A nanobody against a COQ10 START domain protein

A protein surface that mixes exposed hydrocarbon with charged and polar groups sets a binder conflicting demands: covering the hydrocarbon releases water, but any polar group buried along the way needs a new partner. Such is the site considered here, on the coenzyme Q-binding protein COQ10 START domain-containing protein from Pentapetalae. All structures and binding outcomes that follow come from computation, not from experiment.

Target sequence: MYGDISSGNLYNNTTIKRRFLGCGDGEEGGVLSKVYEERLVLGYSPEQLFDVVAAVDLYHGFVPWCQRSEIQKQYPDGSFDAELEIGFKFLVESYISHVELNRPKFLKTTASESNLFDHLINIWEFNPGPVPGSCDLYFFVDFKFQSPLYRQVASVFFKEVVSRLVGSFSERCRLIYGPGVPVIEKSYGEKA

Starting nanobody: QVQLQESGGGLVQAGGSLRLSCKASGIILSAYIMTWYRQAPGKERELVALIFPDGDTLTVDSVKGRFTISRDNVQNTVYLEMNNLKPEDTAVYYCNANDVKRKIEYWGQGTQVTVSS

Folding the sequences together gives this model.
Amino acid sequence: MYGDISSGNLYNNTTIKRRFLGCGDGEEGGVLSKVYEERLVLGYSPEQLFDVVAAVDLYHGFVPWCQRSEIQKQYPDGSFDAELEIGFKFLVESYISHVELNRPKFLKTTASESNLFDHLINIWEFNPGPVPGSCDLYFFVDFKFQSPLYRQVASVFFKEVVSRLVGSFSERCRLIYGPGVPVIEKSYGEKA
Amino acid sequence: QVQLQESGGGLVQAGGSLRLSCKASGIILSAYIMTWYRQAPGKERELVALIFPDGDTLTVDSVKGRFTISRDNVQNTVYLEMNNLKPEDTAVYYCNANDVKRKIEYWGQGTQVTVSS
């Protein structure tokens, strides 16, 4: 377990990890393509969480391993391009992320044509949580690195990296908004 | 100019041991991510183990506990100690030096390891 979302105290007052939905390879050979998805209940509203996730130009101040984050271009429909530089264990690369968003419901980022990623698709969906002021967060990532070096490093550290990444947004919310509303894990039953 | 020279390969029976060496000239190994890759016939090249400039190492699951990467900064040499060898370890083993930030990468020519059953 890693960070506040997945620490040894699995369910703190403001964060419940609902479930780890899965991590799978899109192709053989370990991590040629990785898919990860998770659902969480967080003690911040969809609007609060969306605003933190959408502030991509601030990531270098709180997202682990993000060394630089800059908005490159904004489009009339509200989407934008951001340049991100990620450094991890002496691996430093940059890429352009295209961000599509519909506040406060979802944010989707994609990257292609980079030295780092063959593809990257990341989706955040924000729905009202089980208590007022909370959020039922869906997080999805599907990526494939170009380099065998990056693929193998990612296969070893993938869960730690994703857990630290998701946890950093929860910690950012705590800094900006203060303690979240208390949440308690609830059984939703089977979803059809 | 810059050369990575692998040695120590050969034929060994299953359960045996080999120690591969990669001696570098023209660069200082501790400034690079040093990696051993291998390529079996008909398969893609795969990473086996690496050592970062700070000395941290990573070994893939298929060889964890059997293979150990290490570096001797005085000899400017990186090693792969391979124990309890299995026929599936048969491959050409390549040494790689990578400075990702400067986009500089060097490869050795490879050394054959053959593990007989």

Residues are numbered sequentially along each chain, not by an antibody scheme. The target offers a loop (K89, F90), a strand (L91, V92, E93) and a helical surface (P148, L149, Y150, Q152, V153, V156, F157). Each mutant is compared with the parent sequence, meaning the best design up to that point.

1. It seems that D to M at position 54 and L to M at position 58, placed together in the parent sequence, are unfavorable to predicted binding. In the parent's CDR2, D54 lies against target F90, and L58 against target V153, V156 and F157. The mutant cannot be placed reliably, so neither flexible methionine can be singled out, and both are discarded.

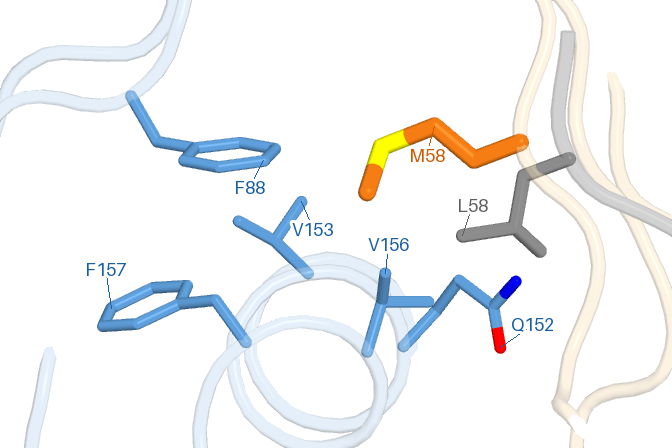
L to M at position 58 near target V153, V156 and F157, with the old side chain gray, the new one orange and target residues blue. In every panel, a dashed line is a polar contact in that particular model; the discussion ignores those that don't recur across predictions.

2. After P to V at position 53 and V to I at position 100, modelled binding deteriorates. Binder P53, in CDR2, touches target F90, while V100, in CDR3, meets target L91, E93 and Y150. Isoleucine might crowd the strand, but the mutant's pose is uncertain and the edits are confounded. The parent stands.

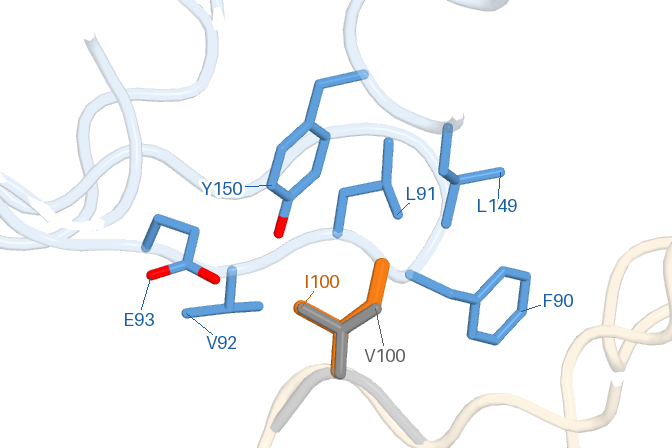
V to I at position 100, laid onto the earlier design's pose, near target L91, E93 and Y150.

3. D to F at position 56 and L to I at position 58 leave the nanobody a stronger binder in the prediction. Binder residue 56 trades a salt bridge with target K89 for contact with target F157. Residue 58 keeps target V153 and V156 but exchanges F157 for Q152, which framework V60 now also reaches. Better coverage of the helix may outweigh an exposed ion pair, though the credit cannot be divided here. Both edits enter the parent sequence.

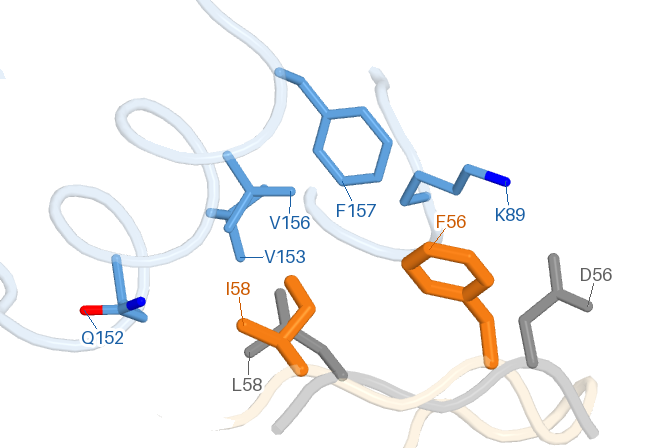
L to I at position 58 and D to F at position 56, with target K89, Q152, V153, V156 and F157.

4. Where F to G at position 56 is made, computed affinity slips. Glycine removes the ring that rests on target F157 and loosens the CDR2 backbone. Either change could matter in this particular parent, but with no dependable pose the cause stays open. F56 is retained.

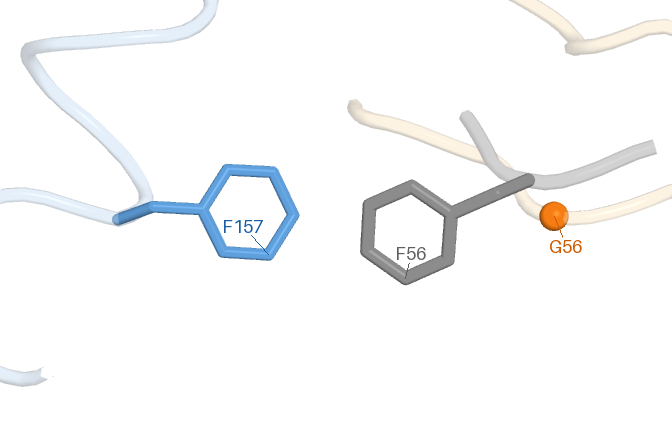
F to G at position 56, beside target F157.

5. Were the binder to take on V to S at position 100, the expected result would be an improvement in binding. Valine contacts target L91, E93 and Y150; serine keeps L91 and forms a hydrogen bond to the backbone of target V92. Binder N98 also comes to touch target L149. A small polar residue plausibly suits the strand because it can satisfy backbone groups that hydrocarbon can only cover. S100 is carried forward.

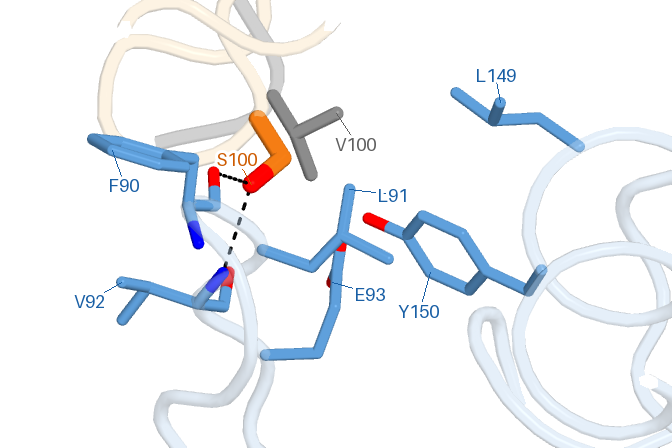
V to S at position 100, with target L91, V92, E93 and Y150.

6. For D to R at position 54, the direction of predicted binding is sharply downward. The short, acidic side chain beside target F90 becomes long and basic, and the model finds no trustworthy arrangement for the complex. Aspartate may help to shape the CDR2 turn, although its contact with F90 does not establish this. D54 stays.

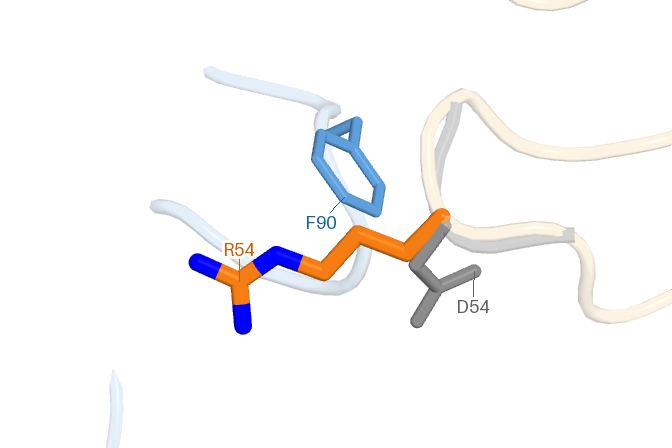
D to R at position 54, laid onto the earlier design's pose, beside target F90.

7. F to I at position 56 appears inconsequential for modelled binding. The contact with target F157 disappears, and isoleucine only grazes target K89. That this costs so little suggests that the present parent does not depend on the aromatic pairing. With nothing gained, F56 remains.

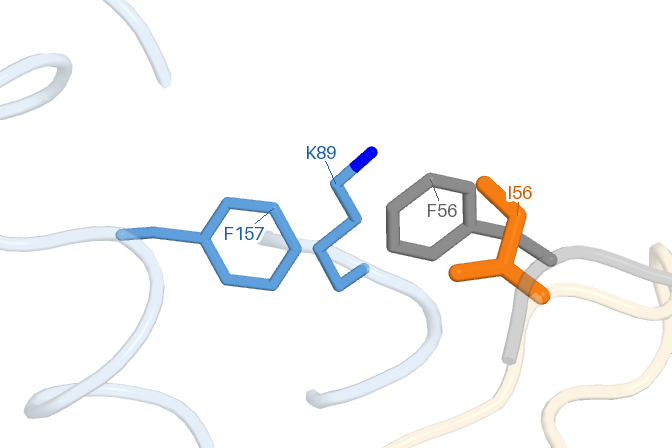
F to I at position 56, with target K89 and F157.

8. Predicted binding deteriorates severely after F to Y at position 52. In the parent, this CDR2 ring spans target K89, F90 and V153, linking the loop to the helix. Tyrosine adds only a hydroxyl, yet the mutant has no well-defined pose. The likely inference is a snug, nonpolar space with neither room nor a partner for that group. F52 is kept.

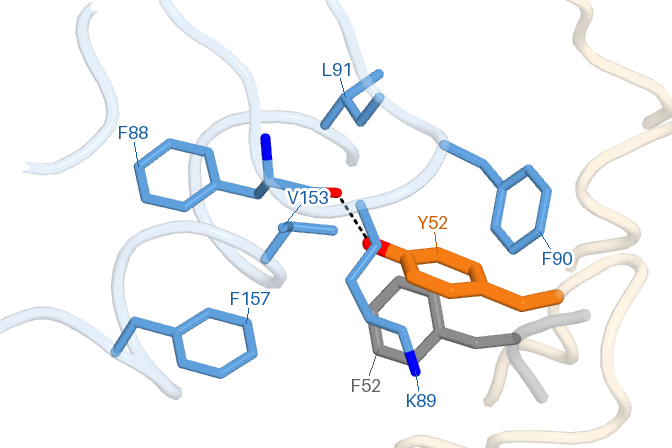
F to Y at position 52, among target K89, F90, L91 and V153.

9. I to L at position 58 leaves the nanobody a weaker binder, as computed. The restored leucine still meets target V153 and V156 but loses Q152. Since the residues are isomers, shape is the probable cause, with branching near the backbone fitting this helix better. This supports a contribution from isoleucine in mutant 3, and I58 stays.

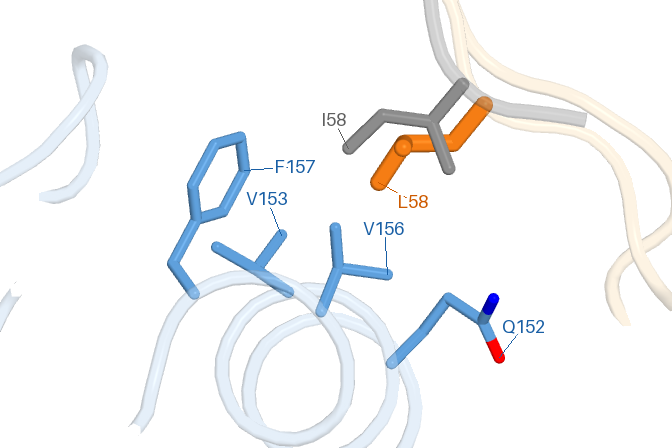
I to L at position 58, facing target Q152, V153 and V156.

10. Where P to V at position 53 is made alone, expected affinity is preserved. Valine touches target F90 just as proline does, so a compact nonpolar side chain seems sufficient. Suspicion for mutant 2 therefore shifts toward its isoleucine at position 100, although the parent has changed since then. P53 is retained.

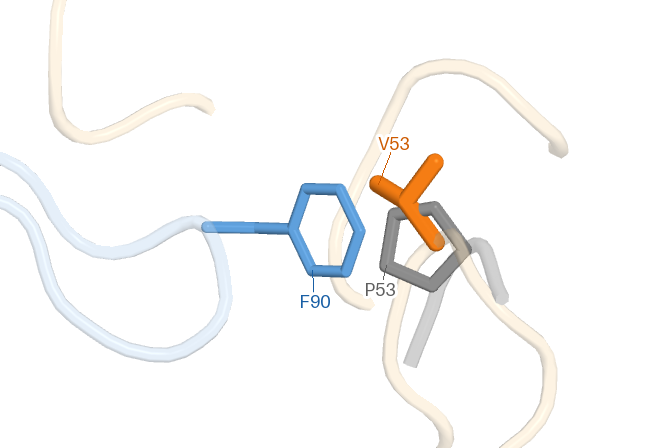
P to V at position 53, beside target F90.

11. Were the binder to take on D to S at position 54, the result would be a large predicted loss of binding. Serine is small, so excess bulk cannot account for every loss at this position. The carboxylate itself may be needed, perhaps to organize the turn against target F90, but the mutant yields no reliable pose to confirm it. The parent is unchanged.

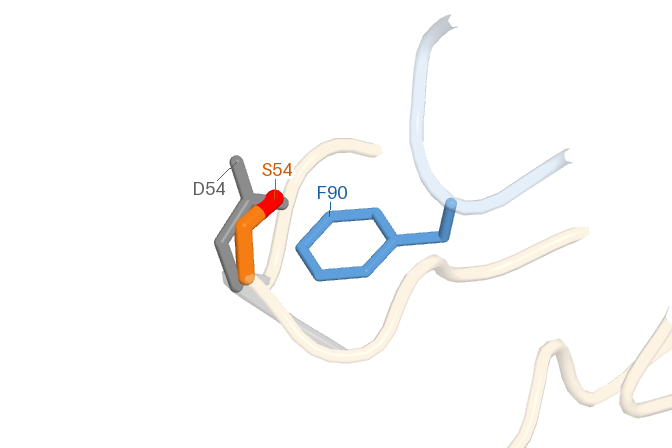
D to S at position 54, laid onto the earlier design's pose, next to target F90.

12. With N to W at position 98, computed binding moves upward. Asparagine at this CDR3 position contacts only target L149. Tryptophan keeps L149, extends over target Y150 and hydrogen-bonds to it. The indole probably suits this end of the helix by supplying a broad nonpolar face and a polar group in one side chain. W98 joins the parent sequence.

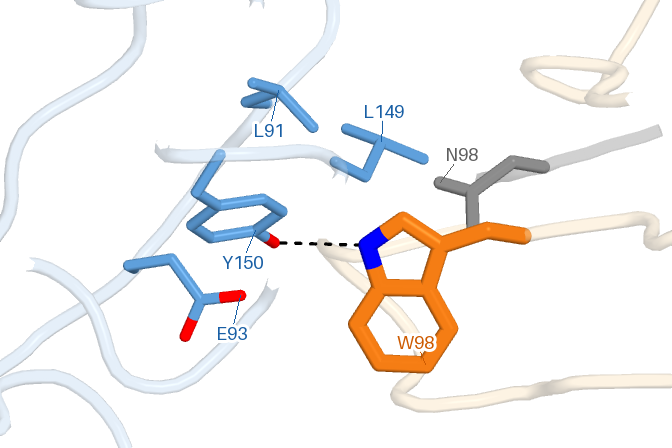
N to W at position 98, with target L149 and Y150.

13. W to H at position 98 seems unfavorable to binding in the model. Histidine keeps target L149 but loses both the packing and the hydrogen bond with Y150. Binder I33 gains contact with target L149, while binder K103 loses a hydrogen bond to the target V92 backbone. The smaller ring apparently lacks the necessary reach, and W98 stays.

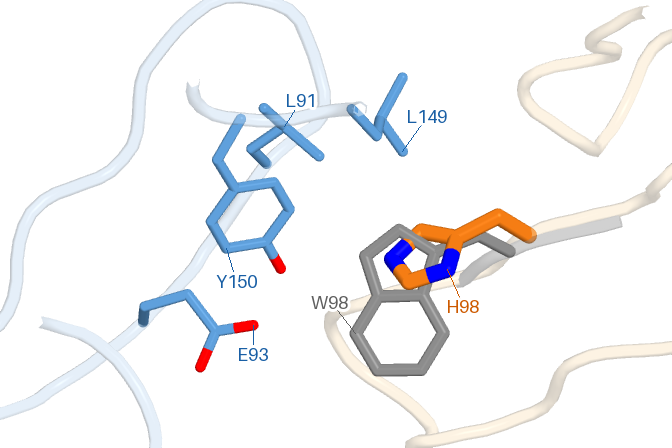
W to H at position 98, near target L149 and Y150.

14. After L to S at position 50 and F to V at position 52, predicted binding deteriorates greatly. In the parent's CDR2, L50 only brushes target L149 and V153, whereas F52 bears on target K89, F90 and V153. Shrinking both may hollow out the interface, but no credible pose emerges and neither edit is isolated. Both are dropped.

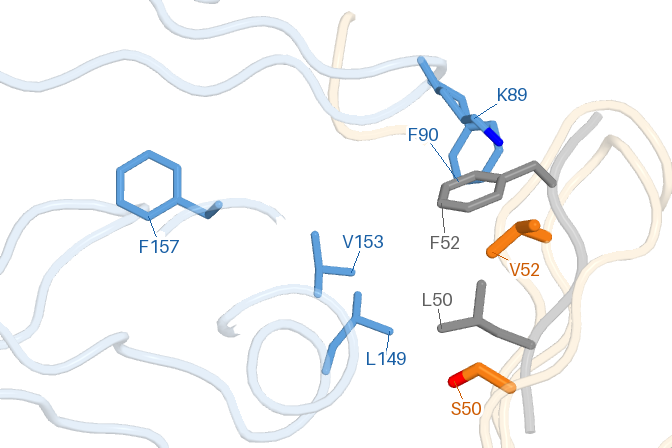
F to V at position 52 and L to S at position 50, with target K89, F90, L149 and V153.

15. F to Y at position 52 and K to Y at position 103 leave the nanobody a much weaker binder by prediction. In the parent's CDR3, K103 forms a salt bridge with target E93 and a hydrogen bond to the target V92 backbone. Tyrosine cannot supply the charge, and the mutant's placement is unresolved. However, the edit at position 52 is already very costly alone in mutant 8, so the value of K103 cannot be judged. Neither edit is kept.

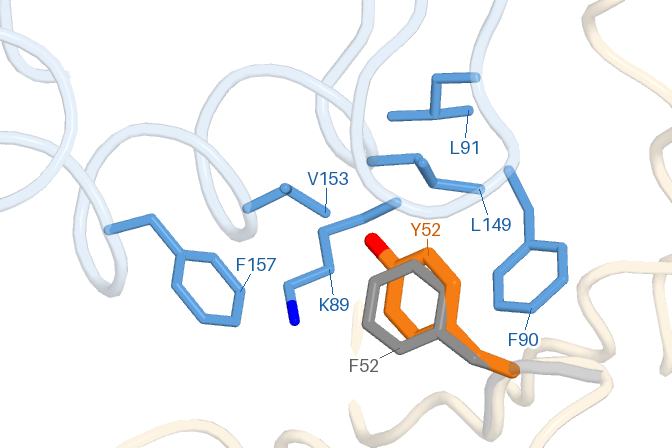
F to Y at position 52, laid onto the earlier design's pose, among target K89, F90 and V153.

16. Where W to M at position 98 and S to N at position 100 are made, modelled affinity falls steeply. Methionine holds target L149 but not Y150. In this parent, S100 touches target L91 and hydrogen-bonds to the backbone of target F90 and V92; asparagine offers only a backbone-to-backbone bond with V92. Binder L50 settles against target L149, but binder F52 loses target F90, and K103 loses its bond to V92. The disruption seems to spread beyond CDR3, and cannot be assigned to one edit. The parent stands.

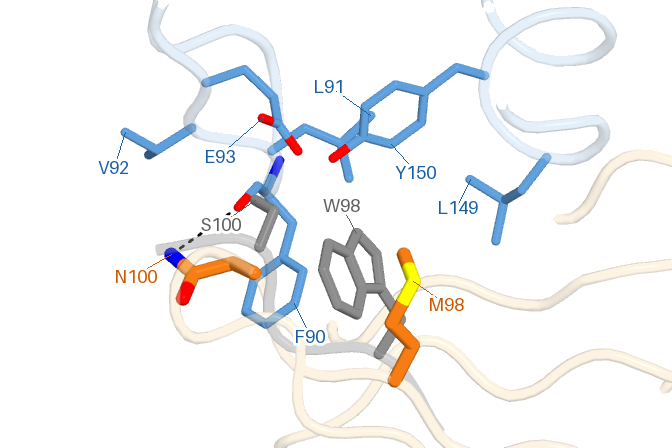
S to N at position 100 and W to M at position 98, with target F90, L91, V92, L149 and Y150.

17. Were the binder to take on F to N at position 56, no appreciable change in binding would be expected. Asparagine gives up target F157 and finds no lasting partner, while binder I33 and L50 gain contact with target L149. These gains may compensate, or the position may simply be peripheral. F56 remains.

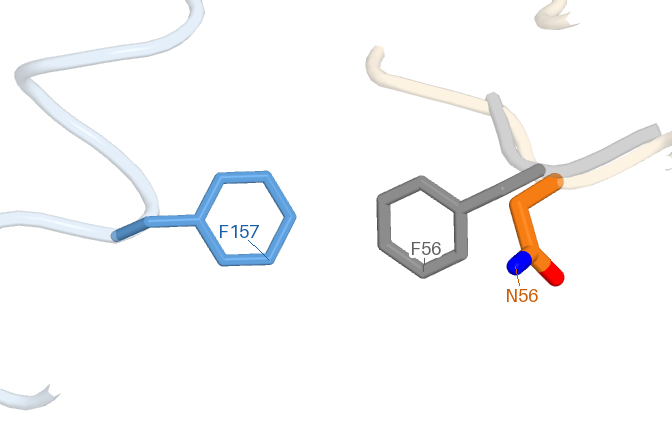
F to N at position 56, near target F157.

18. For F to G at position 56, now in the parent bearing W98 and S100, predicted binding moves in neither direction. Contact with target F157 is lost, and binder I33 and L50 again meet target L149. The same edit is unfavorable in mutant 4, so the revised CDR3 may anchor the binder well enough to make the ring dispensable. The parent is kept.

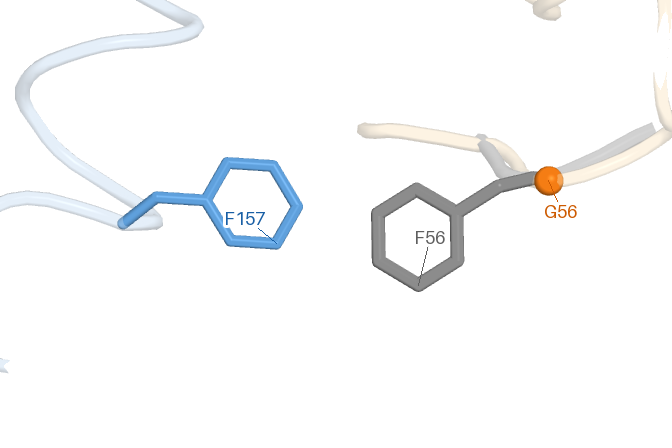
F to G at position 56, shown with target F157.

The best design overall is mutant 12, which carries D to F at position 56, L to I at position 58, N to W at position 98 and V to S at position 100. It is predicted to bind far better than the starting nanobody, with moderate confidence in the modelled interface.

Final sequence: QVQLQESGGGLVQAGGSLRLSCKASGIILSAYIMTWYRQAPGKERELVALIFPDGFTITVDSVKGRFTISRDNVQNTVYLEMNNLKPEDTAVYYCNAWDSKRKIEYWGQGTQVTVSS

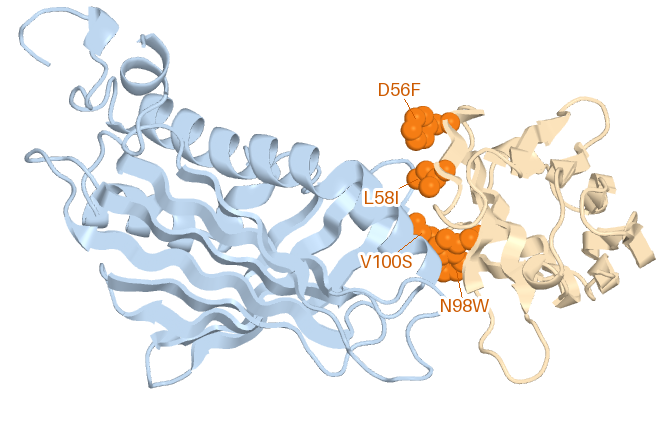
The final complex, with the target pale blue, the binder pale orange and the side chains that differ from the start as orange spheres.

The predictions favor a binder that meets the target's loop and helix with closely fitted nonpolar groups, and its strand with polar ones. On the binder, this means phenylalanine at 52 between target F90 and V153, isoleucine at 58 along target Q152, V153 and V156, and tryptophan at 98 over target L149 and Y150. Position 100 favors serine, which bonds to the target backbone, and position 54 favors aspartate, for reasons the contacts leave unexplained. Binder K103 pairs with target E93, though its contribution is not tested alone. Position 53 accepts proline or valine, and position 56 tolerates varied side chains once CDR3 is revised. The predictions argue against tyrosine at 52, arginine or serine at 54, leucine at 58, valine at 100, and residues at 98 that fall short of target Y150.